Client: What is the starting design, and how does it sit on its target?

The target is arsenate reductase from Flavobacteriaceae: MIVIYHNPDSKNSNSCLEILETSKHDTQKIKYQDKPLDAIKLQKIINILKISPLEIIRTNEPLWKEKFEHLIKSGVEFTDQEYIEIMIEHQELIERPIVINGQKAVIGKQSKKIFEISS

The binder is an antibody Fv, numbered sequentially along each chain: VH: QVQLQQSGAELARPGASVKLSCKASGYTDTRYSINWVKQRTGQGLEWIGEISMLVGFTYYNEKFKGKATLTADKSSSTAYMQLSSLTSEDSAVYFCTRSPSYFSPEPNPFDYWGQGTLVTVSA VL: QAVVTQESALTTSPGETVTLTCRSSTGAVADIYYANWVQEKPDHLFTGLIGGTSSRAPGVPARFSGSLIGDKAALTITGAQTEDEAIYFCALKGIRNAVFGGGTKLTVL

Predicted complex (target, then binder):
Amino acid sequence: MIVIYHNPDSKNSNSCLEILETSKHDTQKIKYQDKPLDAIKLQKIINILKISPLEIIRTNEPLWKEKFEHLIKSGVEFTDQEYIEIMIEHQELIERPIVINGQKAVIGKQSKKIFEISS
Amino acid sequence: QVQLQQSGAELARPGASVKLSCKASGYTDTRYSINWVKQRTGQGLEWIGEISMLVGFTYYNEKFKGKATLTADKSSSTAYMQLSSLTSEDSAVYFCTRSPSYFSPEPNPFDYWGQGTLVTVSA
Amino acid sequence: QAVVTQESALTTSPGETVTLTCRSSTGAVADIYYANWVQEKPDHLFTGLIGGTSSRAPGVPARFSGSLIGDKAALTITGAQTEDEAIYFCALKGIRNAVFGGGTKLTVL
Repeated sequence: MIVIYHNPDSKNSNSCLEILETSKHDTQKIKYQDKPLDAIKLQKIINILKISPLEIIRTNEPLWKEKFEHLIKSGVEFTDQEYIEIMIEHQELIERPIVINGQKAVIGKQSKKIFEISS
Repeated sequence: QVQLQQSGAELARPGASVKLSCKASGYTDTRYSINWVKQRTGQGLEWIGEISMLVGFTYYNEKFKGKATLTADKSSSTAYMQLSSLTSEDSAVYFCTRSPSYFSPEPNPFDYWGQGTLVTVSA
Repeated sequence: QAVVTQESALTTSPGETVTLTCRSSTGAVADIYYANWVQEKPDHLFTGLIGGTSSRAPGVPARFSGSLIGDKAALTITGAQTEDEAIYFCALKGIRNAVFGGGTKLTVL
């Protein structure tokens, strides 16, 4: 079963859904407004993706630029856990889509790689 | 309603350790930290540290590193503080209080307080 | 090590406006610290009044307000009541720490 964490306001997320809907794989869709990610789940996703937490943050968002980028410019160095906490508190900062098939995952604009995580 | 219930008074000898507890009830969410605060007679409040009930992060006031150890049992919504190598300077009332994450959009820390736990260290 | 400084004592009268201040030894309060105000009444009765520098906690009377005045945090009581006689602590909350001030004893005569 393929799991997709999607944002219906995201073009990349909607494109990914169309690809999955034309496939023959069973798909579980999780909209972030219905089920926000918790810290345990987010940490597991980061581990599967093998990336730093910063790499899944939407740093183009006005909230990030206004509040968190300002802290960095003031000399704050966030830890990985603090990045996770920021994302938990501000779910819109988490890059979506996130598509998981067992131990494999893809994120964001890599959605065309969905076929690479199919069995 | 949200309540923080602390464990009872402690009487200890110098060099011993004590473990205080702070149980949260009436919860809505685990996205908060429990902070520990020391108040000695005739003195103000000293922040000891905090522990996230969600992820287990701890932050300590440098003054209390090595003195205090914060832990939590998320399943019972209980935070603990162990004070080690007790001296007479550790005799105080210790409070737990709740705060949201610093990154929370509604940061109203220290809104709910426990009743305090008296620790007396005597020879 | 940051030190938070508050007035040691202030006296006011019912109906008057009084302002308590809170200053950090390490500079302006506004940058990376949120100022918080906590009231202590007899028998260790602590009540959170203001968080996030200006946000009133639920159930706190509207006469209590928080603000920044220059490089200081301020708690203003507009129309003080006799029941407001208490000790008021400022706490500066950062990402990884918090620092309490010495407290201000407010007398309402």

Consultant: No experiment backs the structures or binding outcomes here; all are predictions. Heavy-chain Phe103, in CDR-H3, lies against the target's Phe68, Phe78, Glu82, Glu85 and Ile86, and its backbone hydrogen-bonds to His90. Heavy-chain Phe57 rests on target Gln81. The target's Glu82 takes a hydrogen bond from heavy-chain Tyr59 and a salt bridge from light-chain Arg96, while its Glu89 pairs with heavy-chain Arg31. We compare each design with the reference, the best so far.

Client: Predicted gain, loss or no change from heavy-chain F103Y with light-chain I95S?

Consultant: Loss. The variant cannot be placed reliably. Tyrosine adds a hydroxyl to a ring among largely nonpolar neighbours, and serine shortens the side chain that touched target Val76 and Glu82. Either could be responsible.

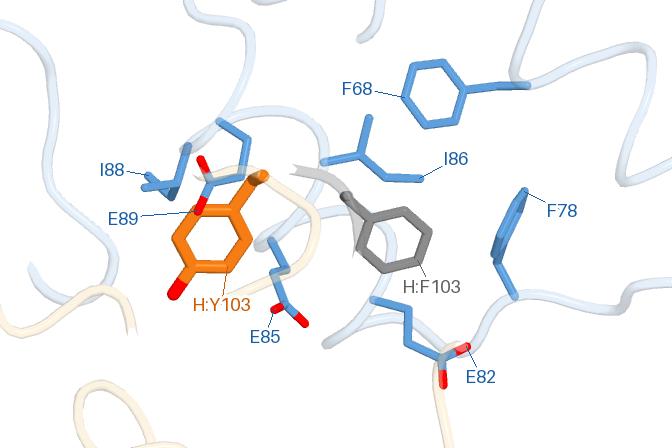
Heavy-chain F103Y overlaid on the earlier pose near target Phe68, Phe78 and Ile86, with the old side chain gray, the new orange and target residues blue. Dashes in these pictures mark polar contacts in a single prediction; the text goes by what most predictions agree on, which may be fewer bonds.

Client: Briefly: heavy-chain F57E with light-chain I32Y and Y34L, and predicted binding?

Consultant: They impair it, leaving no dependable pose. Phe57 lay on target Gln81, Ile32 on Leu71, and Tyr34 grazed Lys67. A glutamate near the target's Glu82 and Glu85 may be repelled, though the three effects cannot be separated.

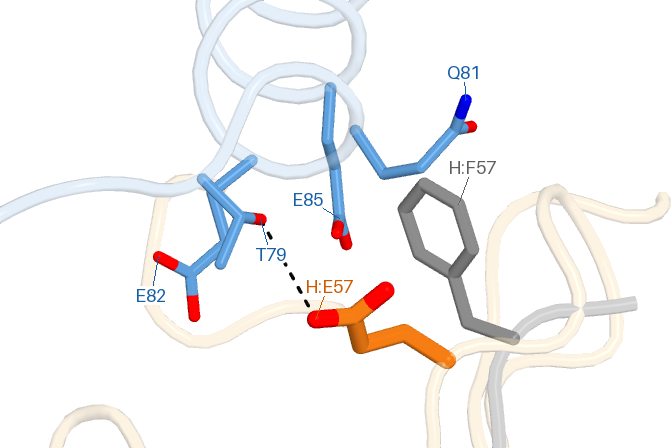
Heavy-chain F57E beside target Gln81, Glu82 and Glu85.

Client: With heavy-chain Y102F, would the modelled binder hold on more firmly?

Consultant: No, about as firmly as before. Tyrosine only brushes target Leu71, and phenylalanine brushes Leu71 and Lys67. The hydroxyl seems to contribute little, and the starting design remains the reference.

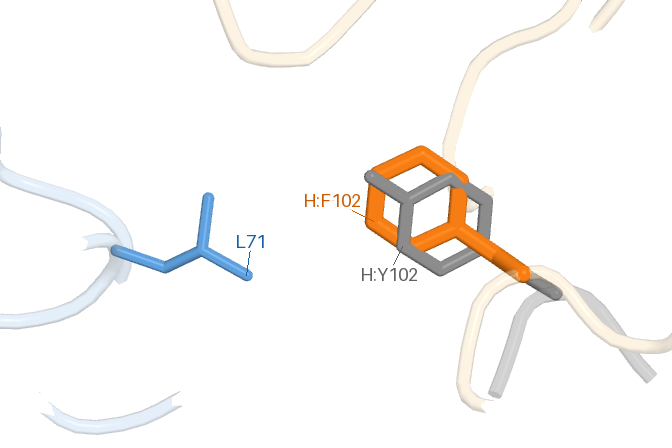
Heavy-chain Y102F beside target Leu71.

Client: Are heavy-chain S33N and S52H likely to strengthen binding?

Consultant: Yes, likely, and both carry forward. Neither position touches the target steadily, before or after. However, heavy-chain Tyr59 gains a hydrogen bond to target Glu85, and heavy-chain Ser104 now touches and hydrogen-bonds to Glu89. The pair may work indirectly, by adjusting neighbouring loops.

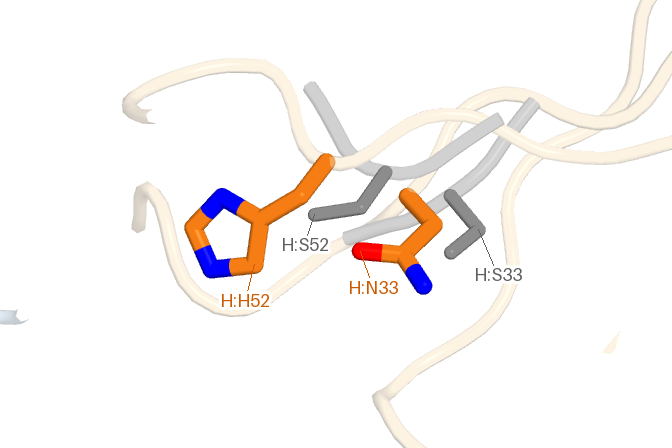
Heavy-chain S52H and S33N, with no target residue close enough to draw.

Client: What happens to binding in the heavy-chain T58P variant?

Consultant: It likely falls sharply. Thr58 hardly reaches target Gln81, yet with proline no convincing pose emerges. Proline restricts the backbone and removes its amide hydrogen, so it may distort CDR-H2 between two contact residues, Phe57 and Tyr59.

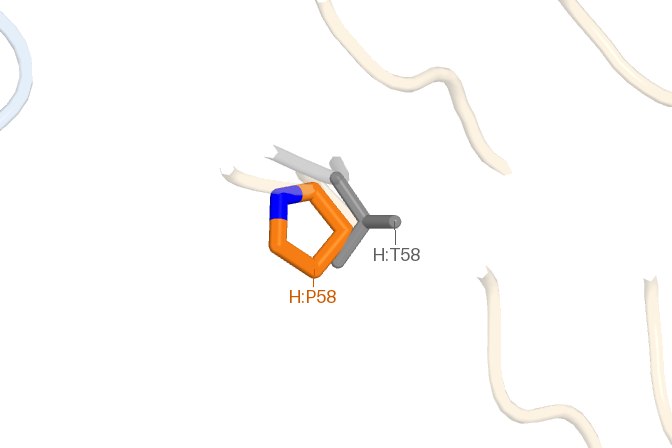
Heavy-chain T58P, with no target residue within drawing range.

Client: Predicted gain, loss or no change from heavy-chain R31Y, F57L and F103V?

Consultant: A large loss, with the binder's placement uncertain. Arg31 gives up the charge that paired with target Glu89. Two rings also go: Phe57, which now covers target Gln81, Ile84 and Glu85, and Phe103, with its broad contact. Smaller aliphatic side chains plausibly cover those surfaces poorly, but no single mutation can be blamed.

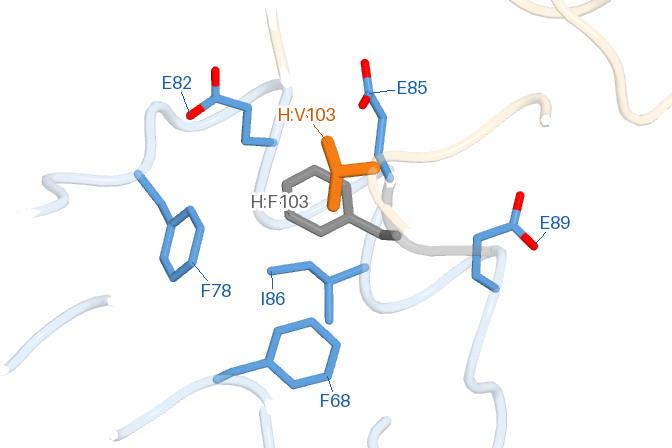
Heavy-chain F103V overlaid on the earlier pose near target Phe68, Phe78 and Ile86.

Client: Briefly: heavy-chain F57W and predicted binding?

Consultant: It improves it, so tryptophan joins the reference. The larger ring keeps target Gln81, Ile84 and Glu85 and reaches Ala39, which heavy-chain Val55 releases. Heavy-chain Tyr59 loses its hydrogen bond to Glu85 but settles against Glu82. Wider coverage of the helix surface probably explains the gain.

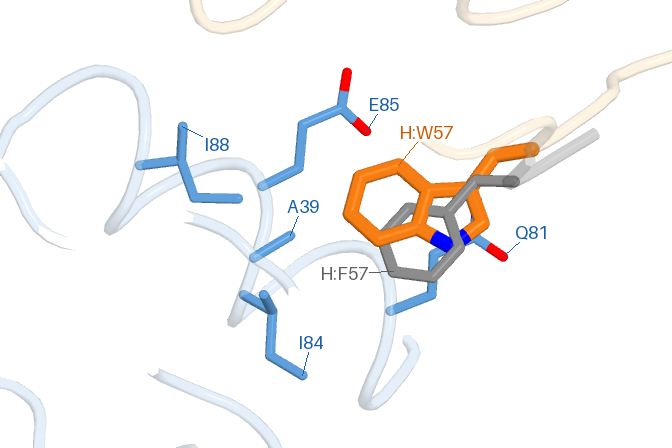
Heavy-chain F57W with target Ala39, Gln81, Ile84 and Glu85.

Client: With heavy-chain Y59A and Y102F, would the modelled binder grip more firmly?

Consultant: No, less firmly. Alanine loses both the hydrogen bond and the packing that Tyr59 had with target Glu82, while position 102 still just skims Leu71. The light chain gains some packing, but its Arg96 loses a hydrogen bond to the target's Glu77 backbone. Since Y102F alone was neutral earlier, Y59A is the likelier cause.

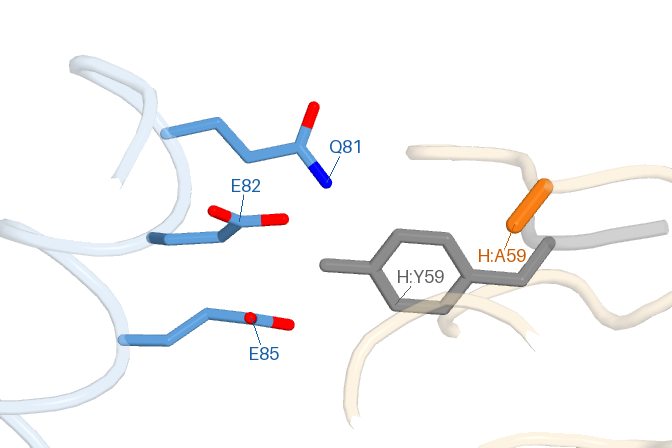
Heavy-chain Y59A near target Gln81, Glu82 and Glu85.

Client: Are heavy-chain F103Y and P105D likely to strengthen binding?

Consultant: No, they probably weaken it greatly. Tyr103 keeps the phenylalanine's contacts, and Asp105 trades proline's faint touch on target Glu89 and His90 for a salt bridge with Lys67. Those contacts don't explain the drop. Burying a hydroxyl or loosening the loop might.

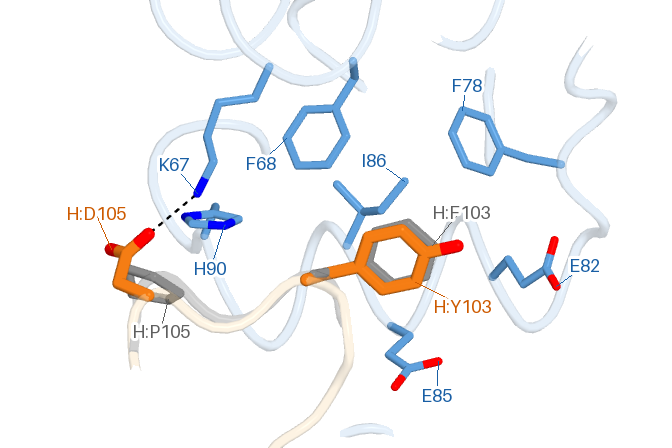
Heavy-chain F103Y and P105D with target Lys67, Phe68, Phe78 and His90.

Client: What happens to binding in the variant with heavy-chain F103N and S104N?

Consultant: It likely goes down, and the binder adopts another pose. Asn103 leaves the Phe68 and Phe78 patch for target Ser15, Glu18 and Ile19, hydrogen-bonding to the first two. Asn104 has no steady partner, whereas serine touched Glu89. This suggests the ring helps hold the binder at its original site.

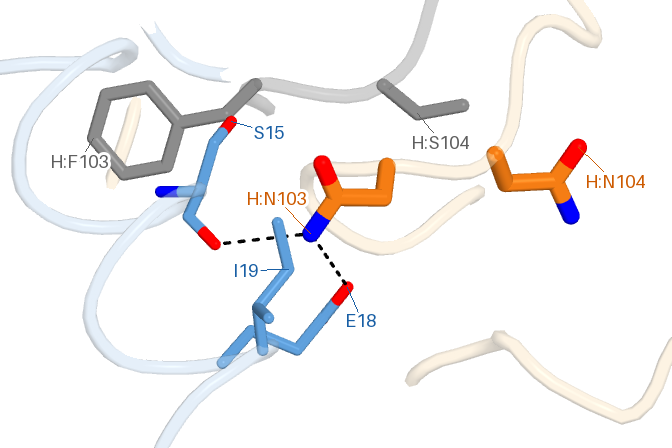
Heavy-chain F103N and S104N near target Ser15, Glu18 and Ile19, with the old binder overlaid on the new pose.

Client: Predicted gain, loss or no change from heavy-chain M53L and P109I?

Consultant: Gain, and both are kept. Neither position has a lasting target contact in either form, and the only addition is heavy-chain Val55 returning to target Ala39. The loops may be better supported, but the contacts say little about why.

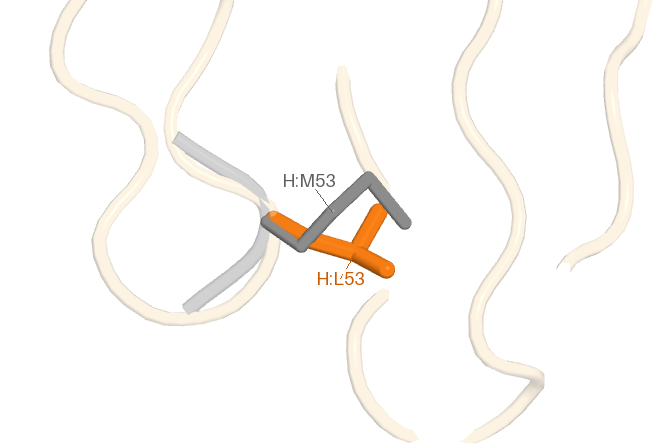
Heavy-chain M53L, with no target residue near enough to show.

Client: Briefly: heavy-chain D29F, R31H and W57F, and predicted binding?

Consultant: They improve it and become part of the reference. Position 29 stays off the target, and His31 gives up arginine's salt bridge with Glu89. Phe57 covers target Gln81, Glu82 and Glu85, releasing tryptophan's Ala39, Ile84 and Ile88. Elsewhere on the heavy chain, Val55 leaves Ala39, His52 now touches and hydrogen-bonds to Glu85, and Leu54 meets Ile88. CDR-H2 appears to reseat favorably, though this doesn't show that phenylalanine alone beats tryptophan.

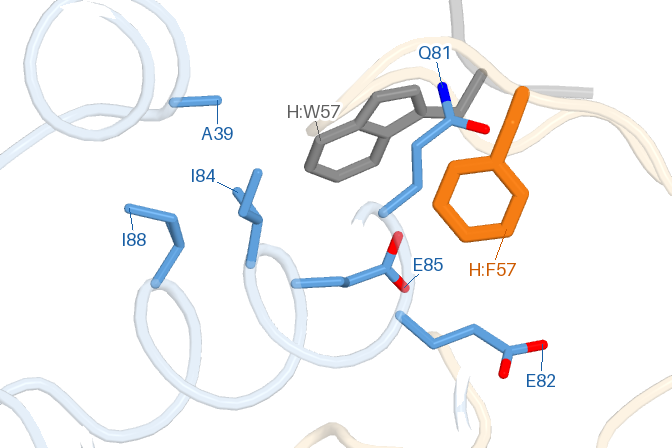
Heavy-chain W57F with target Ala39, Gln81, Glu82, Ile84, Glu85 and Ile88.

Client: With heavy-chain F57W and P105Q plus light-chain R96K, would the modelled binder hold on more firmly?

Consultant: No, far less firmly. Trp57 regains target Ala39 and Ile84, but heavy-chain His52 and Leu54 lose their new contacts. Gln105 hydrogen-bonds to His90 but gives up proline's contact with Glu89. Lys96 keeps the Glu82 salt bridge without arginine's bond to the Glu77 backbone. Tryptophan helped earlier, so either its value depends on context or the other mutations outweigh it.

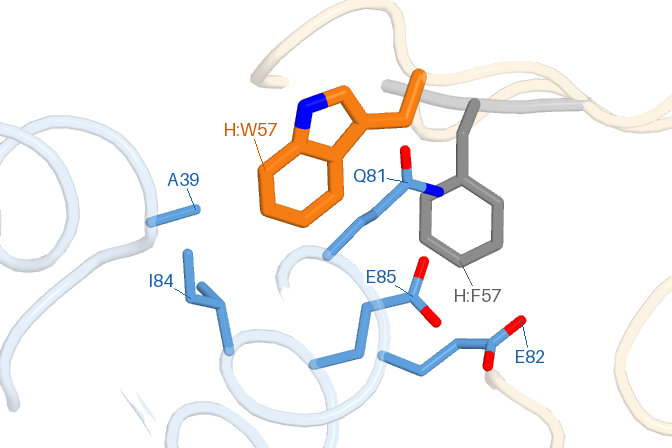
Heavy-chain F57W beside target Ala39, Gln81, Ile84 and Glu85.

Client: Is light-chain R96L likely to strengthen binding?

Consultant: No, it probably weakens it severely, and no trustworthy pose remains. Arginine's guanidinium can engage both the target's Glu82 side chain and its Glu77 backbone, and leucine can do neither. As the only mutation, it shows how much this CDR-L3 position matters in the predictions.

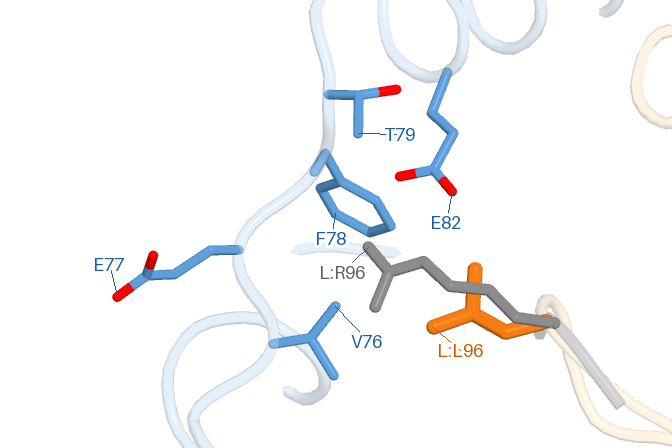
Light-chain R96L overlaid on the earlier pose near target Glu77, Phe78 and Glu82.

Client: What happens to binding in the variant with heavy-chain F57A and F103Y?

Consultant: It likely drops steeply. Alanine scarcely reaches target Gln81 and leaves Glu82 and Glu85, while heavy-chain Val55 swaps packing on Gln81 for a backbone hydrogen bond. Tyr103 again retains the phenylalanine's contacts. The missing ring at 57 is the visible loss, although the hydroxyl may cost something too.

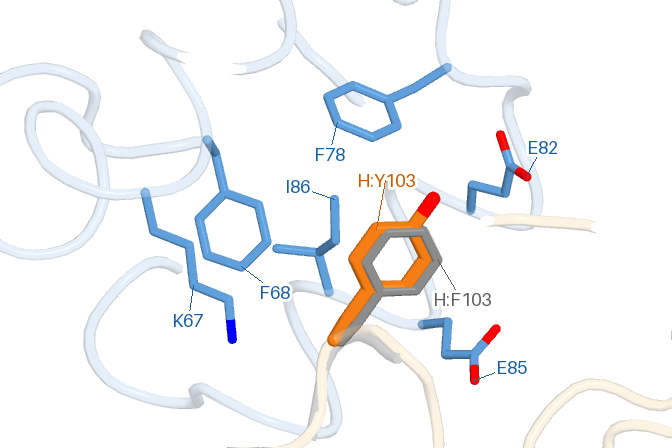
Heavy-chain F103Y among target Phe68, Phe78, Glu82, Glu85 and Ile86.

Client: Predicted gain, loss or no change from heavy-chain V55T and F57G with light-chain N97G?

Consultant: A large loss. Thr55 adds hydrogen bonds to target Gln81 and Glu85 but loses valine's contact with Ile84. Gly57 keeps only a trace of contact with Gln81, and position 97 has no steady partner either way. Heavy-chain Tyr59 stops packing on Glu82, and Ser101 loses its bond to Glu85. The added hydrogen bonds apparently cannot offset these losses.

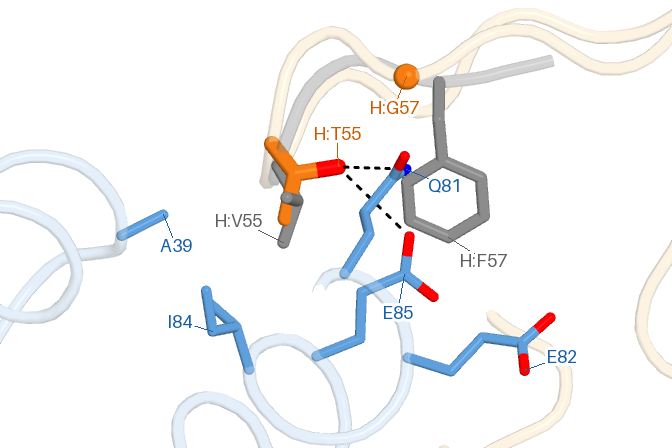
Heavy-chain V55T and F57G near target Gln81, Glu82, Ile84 and Glu85.

Client: Which design comes out best overall?

Consultant: The one carrying heavy-chain D29F, R31H, S33N, S52H, M53L and P109I, with position 57 back at phenylalanine and the light chain unchanged. It is predicted to bind far better than the start, with a confidently modelled interface.

Its sequence is: VH: QVQLQQSGAELARPGASVKLSCKASGYTFTHYNINWVKQRTGQGLEWIGEIHLLVGFTYYNEKFKGKATLTADKSSSTAYMQLSSLTSEDSAVYFCTRSPSYFSPEPNIFDYWGQGTLVTVSA VL: QAVVTQESALTTSPGETVTLTCRSSTGAVADIYYANWVQEKPDHLFTGLIGGTSSRAPGVPARFSGSLIGDKAALTITGAQTEDEAIYFCALKGIRNAVFGGGTKLTVL

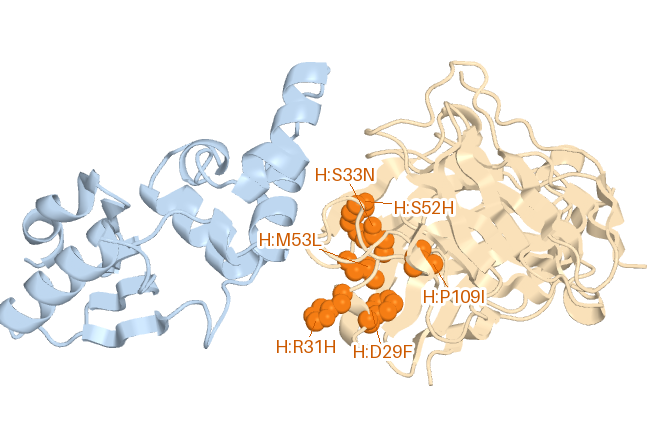
The final complex, with the target pale blue, the binder pale orange and side chains that differ from the start as orange spheres.

Client: So what does this target want from a binder?

Consultant: The predictions favor aromatic packing surrounded by partners for the target's glutamates. They favor phenylalanine at heavy-chain 103, against target Phe68, Phe78 and Ile86, and phenylalanine or tryptophan at 57, over Gln81 and Glu85. Target Glu82 is best served by light-chain Arg96 and heavy-chain Tyr59, and Glu85 by hydrogen bonds from heavy-chain His52 and Ser101. Nonpolar side chains complete the rim: heavy-chain Leu54, Val55 and Pro105, and light-chain Ile32 and Ile95. Positions off the interface are worth exploring, since two gains came from them alone.

The clearest things to avoid are proline at heavy-chain 58 and leucine in place of light-chain Arg96. Every design with a nonaromatic residue at heavy-chain 57, or a replacement for heavy-chain Phe103 or Pro105, also fares worse, though always alongside other mutations. In these predictions, a new hydrogen bond or salt bridge is no guarantee of gain when established packing is given up for it.